Nanobody Mutations Against an SCO0607 Family Lipoprotein: Worked Rounds

The target is the SCO0607 family lipoprotein from unclassified Streptomyces; the binder is a nanobody, and both chains are numbered sequentially.

Target: MKDAICRGGEYPVMTVGGTGSACVSDGKPPPEGFTRYPDGKVPEHVDDSWDVYWRTHTLDDKGTIIDAPAPR
Starting nanobody, the first current lead: DVQLVESGGGLVQPGGSLRLSCAASGRTSLIIYTGWFRQAPGKEREFVVAIDWDGSTEDAVSLEGRFTISRDNAKNTVYLQINSLRPEDTAVYYCASGLRFGLYLARRERYYDYWGQGTLVTVSS

The two are predicted to dock like this:
């Protein structure tokens, strides 16, 4: 399965401190609670290696990679 | 986790209108998009319409604009307005929410993480 995560004209963002994600139109900033993926660790397709990586990892509010919190 | 409960289904006459509700509870701040699907007897579940976090919408072209999605953030509720009802609109209607990705993928039920129980709409023939 090779679905692109975002369509052309958008970029992916991730939740700070969580495992959610969204697509944001080019030229707009990430919405509150989201940040861009770190350079070199950006998922491009559903289930690619970085998409899988970020299911168990997140960023803290300082940008440090930490384990994702347990599901509630 | 997220819980979704549909309501508003019932028996309606052709040409009528109906508004379905999808009330969300739990960790609703995690929801990125909400969509409506329907399943008629003996058919596969099909996409109807979706709305994303910024209010953009995507609908199935075959439904001719008769289905309108809207959202009330204060109530954590998404609505489906169905106009000009026809007998072929008879189906169980489901709402679903996705926590990842965006509206581009929201046509495909595989990308939804939580589903409601469904509400039946019957349009008399």

All structures here are modelled, and every stated effect on binding rests on a computed interface score, not an experiment.

1. Is the variant carrying the mutations I32G (CDR1) and R110K (CDR3) predicted to bind the target more strongly than the starting design?
Result: No, it is predicted to bind far more weakly, so the lead is unchanged. In the lead, I32 packs against target F34, while R110 only grazes D3 and D47. The variant has no reliably modelled complex. Glycine has no side chain to cover F34, a likely part of the loss, but the pair cannot be separated.

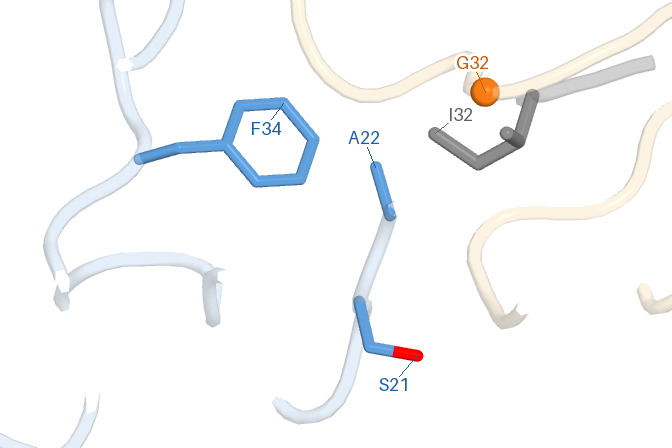
Close-up of I32G, with the old side chain in gray, the new residue in orange and target residues S21, A22 and F34 in blue. Only one of the repeated predictions is pictured each time, with dashes for its possible hydrogen bonds; the text counts only contacts that most of the models share.

2. If you have time, could you check whether R110K and Y111S, neighbouring CDR3 mutations, give the target a stronger partner than the current lead?
Result: No, a much weaker one is predicted, and neither mutation is kept. Y111 hydrogen-bonds to target D3 and packs on D3 and V46; with both changes, the model finds no dependable placement. Serine keeps a hydroxyl but loses the aromatic ring, which may matter here. The share due to R110K is unknown.

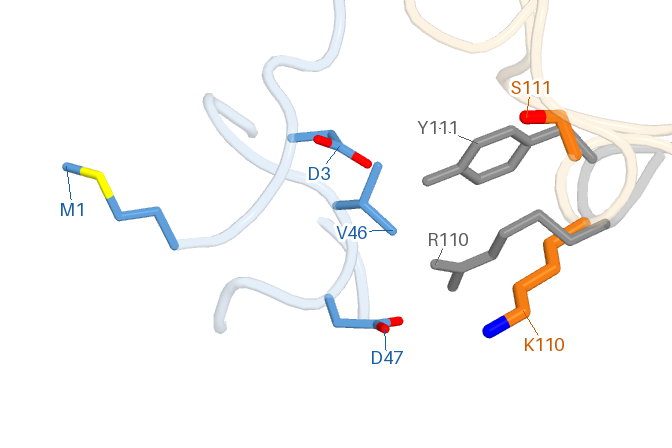
Close-up of Y111S and R110K, with target residues M1, D3, V46 and D47.

3. With respect to the target, does the Y111I variant bind more tightly than the current lead?
Result: No; predicted binding is far weaker, and the lead keeps Y111. This CDR3 mutation stands alone, so the loss belongs to it. The tyrosine's contacts with D3 and V46 are no longer confidently modelled. Isoleucine is greasy enough for V46 but cannot hydrogen-bond to D3 through its side chain, a probable reason for the drop.

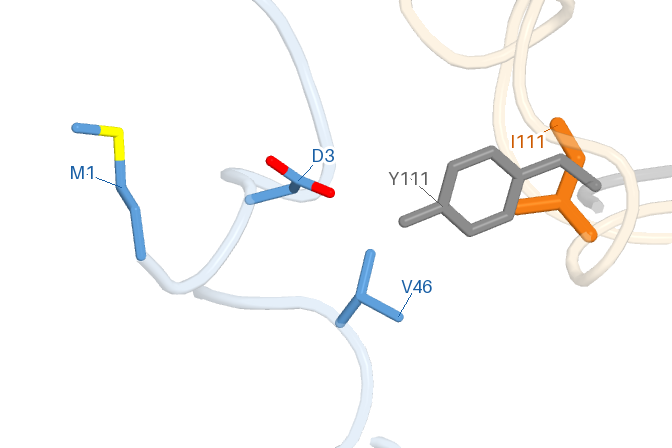
Close-up of Y111I, with target residues M1, D3 and V46.

4. Does Y111D, at the same CDR3 position, weaken the interaction between the binder and the target?
Result: Yes, it is expected to weaken the interaction greatly, and the lead stands. Tyrosine's hydrogen bond to D3 and its packing on V46 give way to a complex the model cannot settle. Aspartate would bring a negative charge towards the target's own negative D3, so repulsion is a reasonable inference.

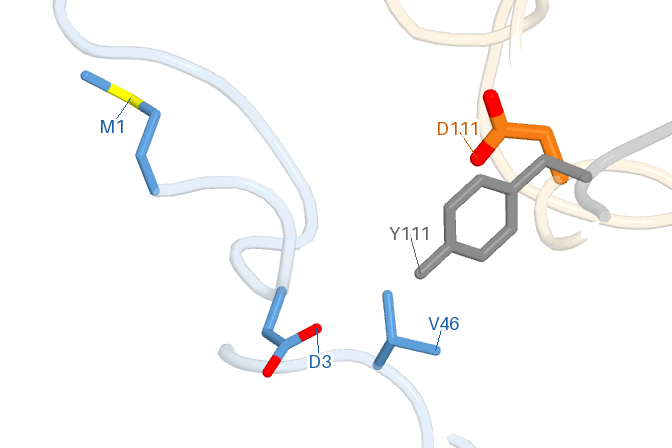
Close-up of Y111D, with target residues M1, D3 and V46.

5. Is the variant combining I32G in CDR1 with Y111F in CDR3 predicted to bind the target more strongly?
Result: No, it is computed to bind far more weakly, and the lead is retained. The old contacts, I32 on F34 and Y111 on D3 and V46, have no trustworthy counterparts in the new model. Glycine removes a greasy side chain and phenylalanine removes a hydroxyl; either could contribute, and this round cannot apportion blame.

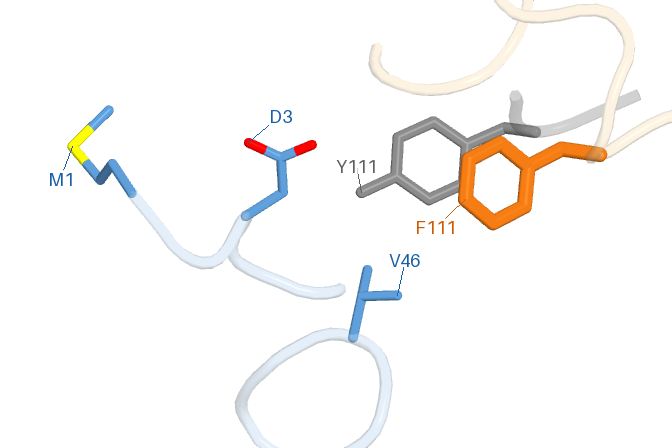
Close-up of Y111F, with target residues M1, D3 and V46.

6. Could you also check whether I32Q (CDR1) with Y111G (CDR3) makes a stronger partner than the current lead?
Result: No, a much weaker partner is predicted, and the lead remains as it was. Again the modelled complex is too uncertain to give new contacts. Glutamine puts a polar group where isoleucine packed on F34, and glycine strips away the ring that met D3 and V46. Both changes plausibly hurt, but they were made together.

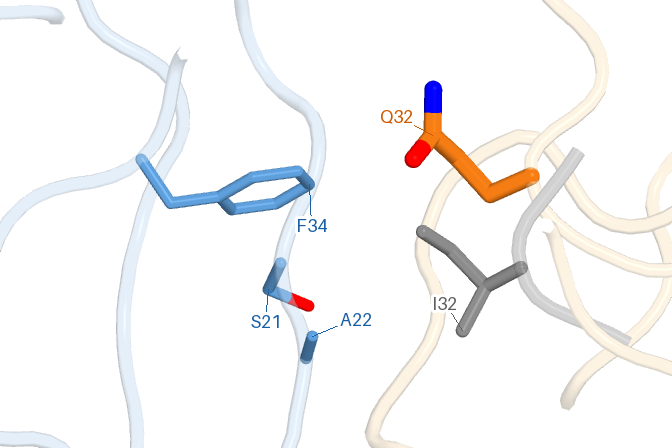
Close-up of I32Q, with target residues S21, A22 and F34.

7. With respect to the target, does the Y104I variant, changed in CDR3, bind more tightly than the current lead?
Result: Yes, it is predicted to bind more tightly, and Y104I is carried forward. Y104 packs only on target R7; I104 packs on A4, I5, C6 and R7. A compact, greasy side chain probably suits this largely nonpolar stretch. Elsewhere, W53 gains a hydrogen bond to the backbone of C23, while F101 loses its packing on V46.

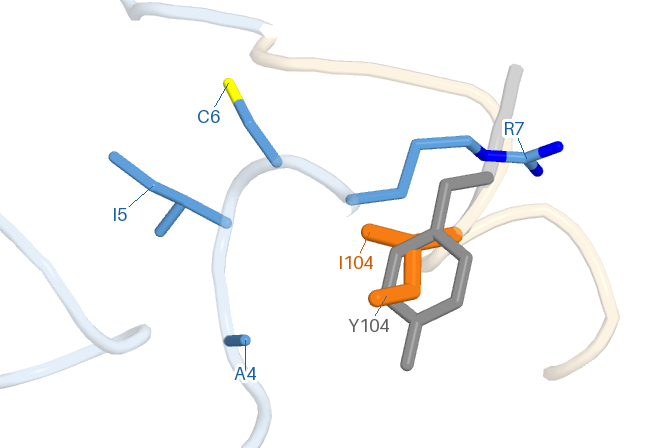
Close-up of Y104I, with target residues A4, I5, C6 and R7.

8. Does Y111F, now alone and in the new lead, weaken the interaction between the binder and the target?
Result: Yes, the interaction is predicted to weaken, and Y111 stays. F111 still packs on D3 and V46 but loses the hydrogen bond to D3. New packing by I32 on S21 and W53 on A22 does not make up the difference. The missing hydroxyl is the likeliest cause, since the ring itself is preserved.

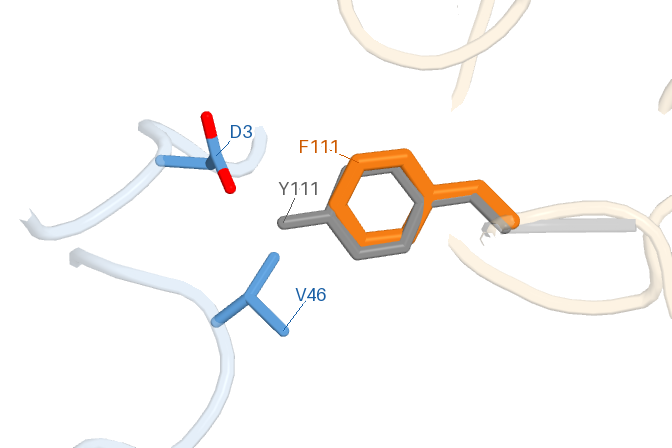
Close-up of Y111F, with target residues D3 and V46.

9. Is the R110N variant, changed in CDR3, predicted to bind the target more strongly?
Result: No, it is predicted to bind far more weakly, so the lead holds. In this lead, R110 forms a salt bridge with target D3. Asparagine is shorter and uncharged, so it cannot replace that bridge, which may explain the loss. The variant's own complex is not modelled with confidence.

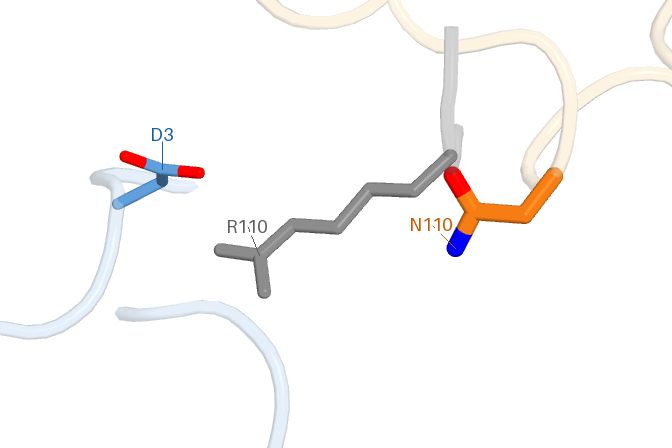
Close-up of R110N, with target residue D3.

10. If time allows, could you check whether L99P, early in CDR3, gives a stronger partner than the current lead?
Result: No, a much weaker one is expected, and L99 is kept. L99 makes only slight contact with target G20 and S21, so lost side-chain packing is a poor explanation. Proline restricts the backbone and may disturb the shape of CDR3, though the uncertain model cannot confirm this.

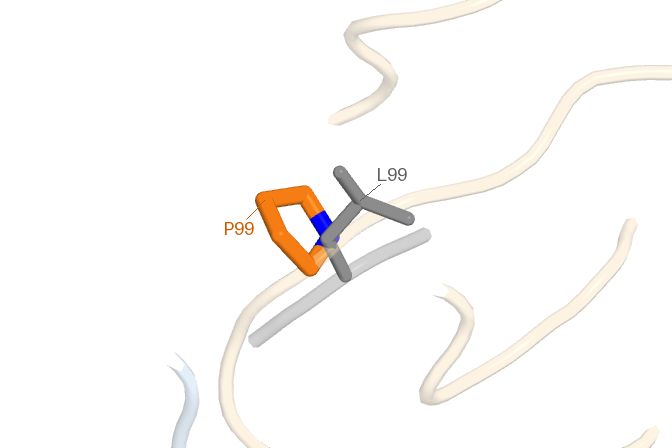
Close-up of L99P, with no target residue close enough to be drawn.

11. With respect to the target, does the F101Y variant, changed in CDR3, bind more tightly than the current lead?
Result: Yes, tighter binding is predicted, and F101Y joins Y104I in the lead. F101 packs on I5, S21 and D51. Y101 keeps I5 and D51, adds V46, and gains hydrogen bonds to D51 and R55. Tyrosine's added hydroxyl beside these charged residues is the probable benefit. The gain comes even though R110 loses its salt bridge with D3.

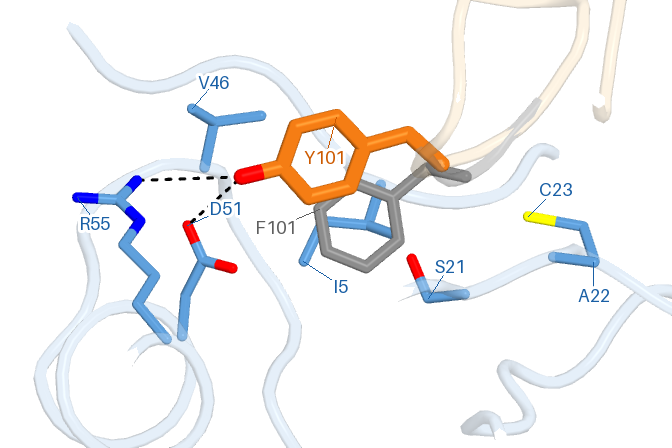
Close-up of F101Y, with target residues I5, S21, A22, C23, V46, D51 and R55.

12. Does L105I, in CDR3, weaken the interaction between the binder and the target?
Result: Yes, it is predicted to weaken the interaction greatly, and L105 remains. Both side chains pack on D3, and the variant even gains packing by I104 on A4 and R108 on D3. The listed contacts therefore do not explain the size of this loss.

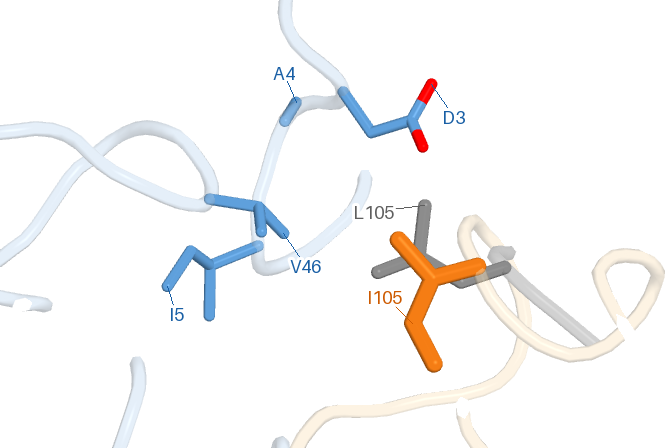
Close-up of L105I, with target residues D3, A4, I5 and V46.

13. Is the I32L variant, changed in CDR1, predicted to bind the target more strongly?
Result: No, it is predicted to bind far more weakly, and I32 stays for now. I32 packs on A22 and F34; L32 keeps only A22. W53 also loses its hydrogen bond to C23's backbone, and Y101 its hydrogen bond to R55. Leucine is equally greasy, so shape rather than polarity is the likelier issue.

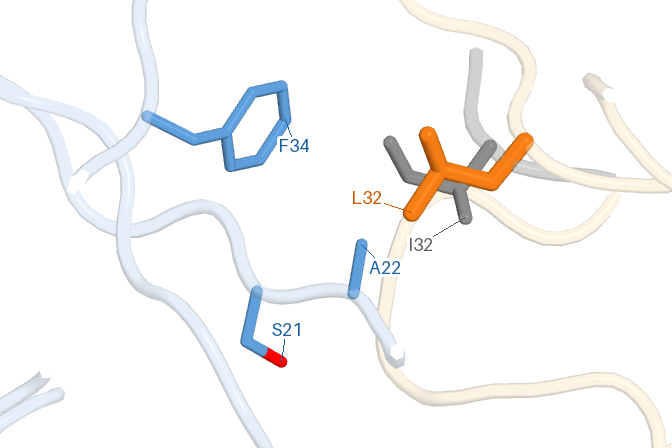
Close-up of I32L, with target residues S21, A22 and F34.

14. Would you check whether I32Y, at the same CDR1 position, makes a stronger partner than the current lead?
Result: No, a much weaker one is predicted, and the lead is unchanged. I32's packing on A22 and F34 has no reliable replacement in the model. Tyrosine is considerably bulkier than isoleucine, so crowding is possible, though the uncertain complex does not show it.

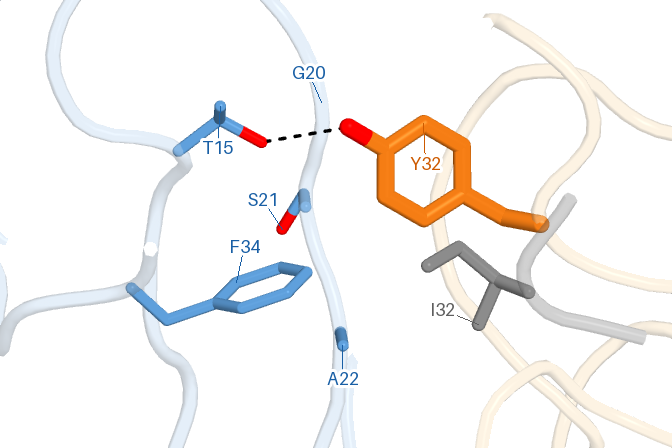
Close-up of I32Y, with target residues T15, G20, S21, A22 and F34.

15. With respect to the target, does the variant with R27Y and I32P, both in CDR1, bind more tightly than the current lead?
Result: Yes, it is predicted to bind more tightly, and both mutations are carried forward. R27's hydrogen bond to the backbone of R72 disappears, and Y27 has no steady contact. P32 still packs on A22 but leaves F34, which L30 now covers along with P31. That greasy replacement may help; the two mutations' separate effects remain unknown.

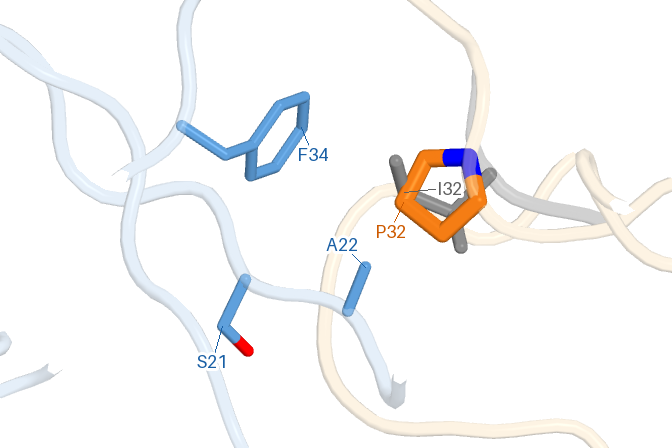
Close-up of I32P, with target residues S21, A22 and F34.

16. Does Y101E, in CDR3, weaken the interaction between the binder and the target?
Result: Yes, it is expected to weaken the interaction greatly, so Y101 remains. Y101 packs on I5, V46 and D51 and hydrogen-bonds to D51; none of this is confidently modelled with E101. Glutamate loses the aromatic ring and places negative charge near negative D51, a likely source of repulsion.

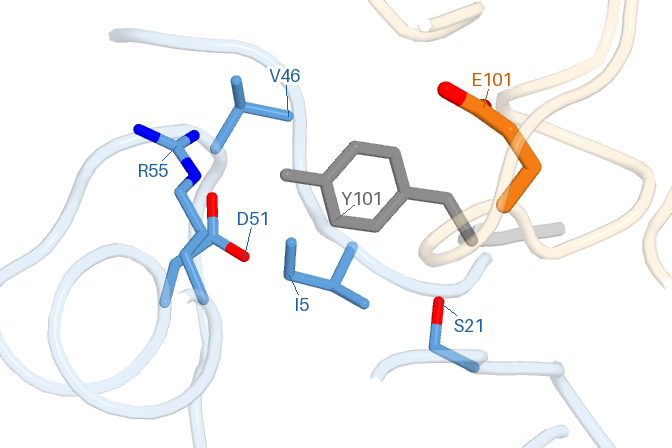
Close-up of Y101E, with target residues I5, S21, V46, D51 and R55.

17. Is the Y101W variant, at that same CDR3 position, predicted to bind the target more strongly?
Result: No, it is predicted to bind more weakly, and the lead keeps tyrosine. W101 packs on I5, P12, S21, Y37 and P43, and its backbone hydrogen bonds with S21 survive. However, it loses contact with V46 and the hydrogen bond to D51. Greater aromatic bulk apparently does not compensate for those losses.

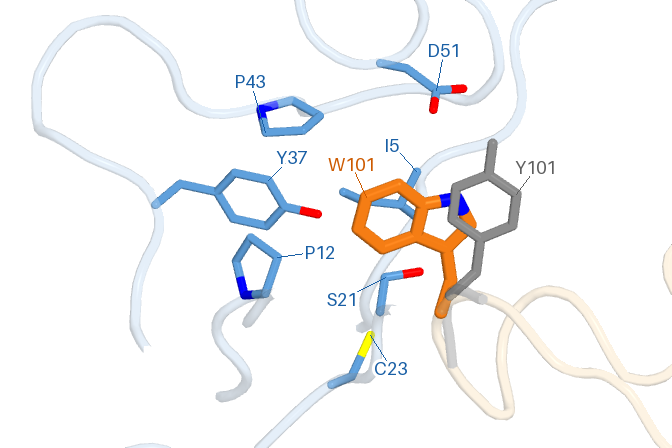
Close-up of Y101W, with target residues I5, P12, S21, C23, Y37, P43 and D51.

18. Could you check whether R100Q with L103R, both in CDR3, gives a stronger partner than the current lead?
Result: No, a much weaker one is predicted, and neither mutation is kept. R100 packs on G20 but sits near like-charged R55; L103 packs on R7. R100Q removes a charge clash, yet L103R brings positive charge towards R7, which may be costly. The pair leaves no dependable complex, and its effects cannot be divided.

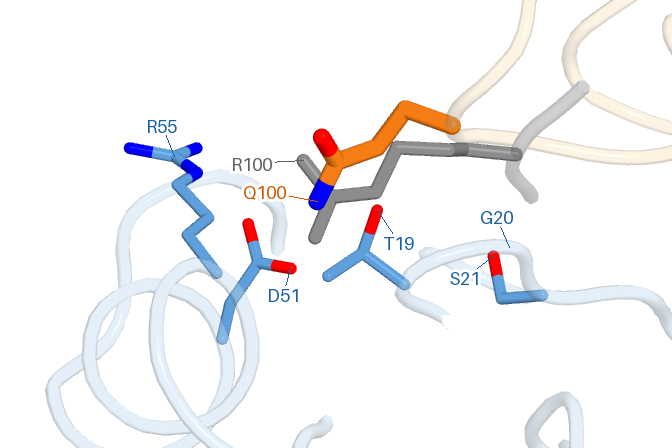
Close-up of R100Q, with target residues T19, G20, S21, D51 and R55.

19. With respect to the target, does L105I, retried in the updated lead, bind more tightly?
Result: No; predicted binding is weaker, and L105 stays. The side chain still packs on D3, but neighbouring G102 loses its backbone hydrogen bond with I5. Isoleucine branches closer to the backbone than leucine does, which may suit this loop less well.

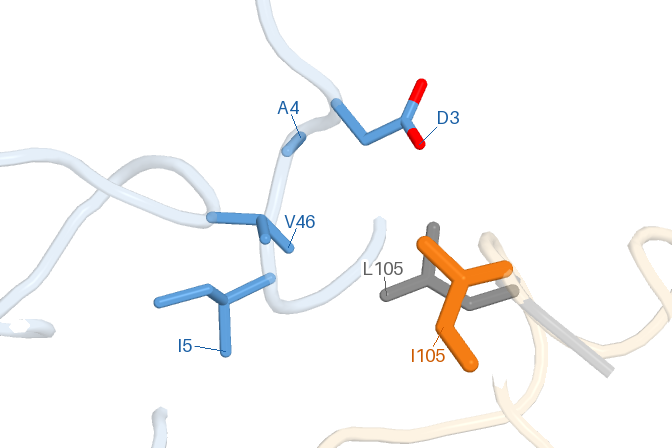
Close-up of L105I, with target residues D3, A4, I5 and V46.

The overall best is the lead from round 15, carrying R27Y, I32P, F101Y and Y104I, and it is predicted to bind far more strongly than the start.

Final nanobody: DVQLVESGGGLVQPGGSLRLSCAASGYTSLIPYTGWFRQAPGKEREFVVAIDWDGSTEDAVSLEGRFTISRDNAKNTVYLQINSLRPEDTAVYYCASGLRYGLILARRERYYDYWGQGTLVTVSS

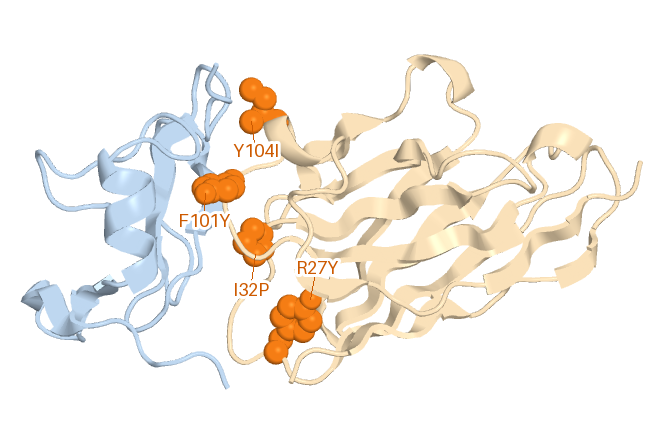
The whole final complex, with the target in pale blue, the binder in pale orange and the side chains that differ from the start as orange spheres.

What this target wants from a binder

The predictions favor a CDR3-centred interface. At 101, they favor tyrosine: an aromatic ring for I5 and V46, plus a hydroxyl near D51. Phenylalanine lacks that hydroxyl, tryptophan loses the D51 bond, and glutamate fares much worse. At 104, compact, greasy isoleucine is favored over tyrosine beside C6 and R7.

At 111, keep tyrosine, whose ring and hydroxyl serve V46 and D3; every replacement tried is predicted to be worse, though some were paired with other changes. At 105, keep leucine: isoleucine loses in both leads, for reasons the contacts only partly show. Avoid proline at 99. Keep arginine at 110, since asparagine is predicted to be much worse, although its salt bridge with D3 is not always present. Keep R100 and L103 too, with more doubt, because they were changed only together.

In CDR1, position 32 is sensitive to shape. Leucine and tyrosine fail there, as do glycine and glutamine in pairs, while proline succeeds alongside R27Y, with L30 covering P31 and F34. In CDR2, W53 packs on V24 and P31, and D54 pairs with K28; neither was tested, so keeping them is merely prudent.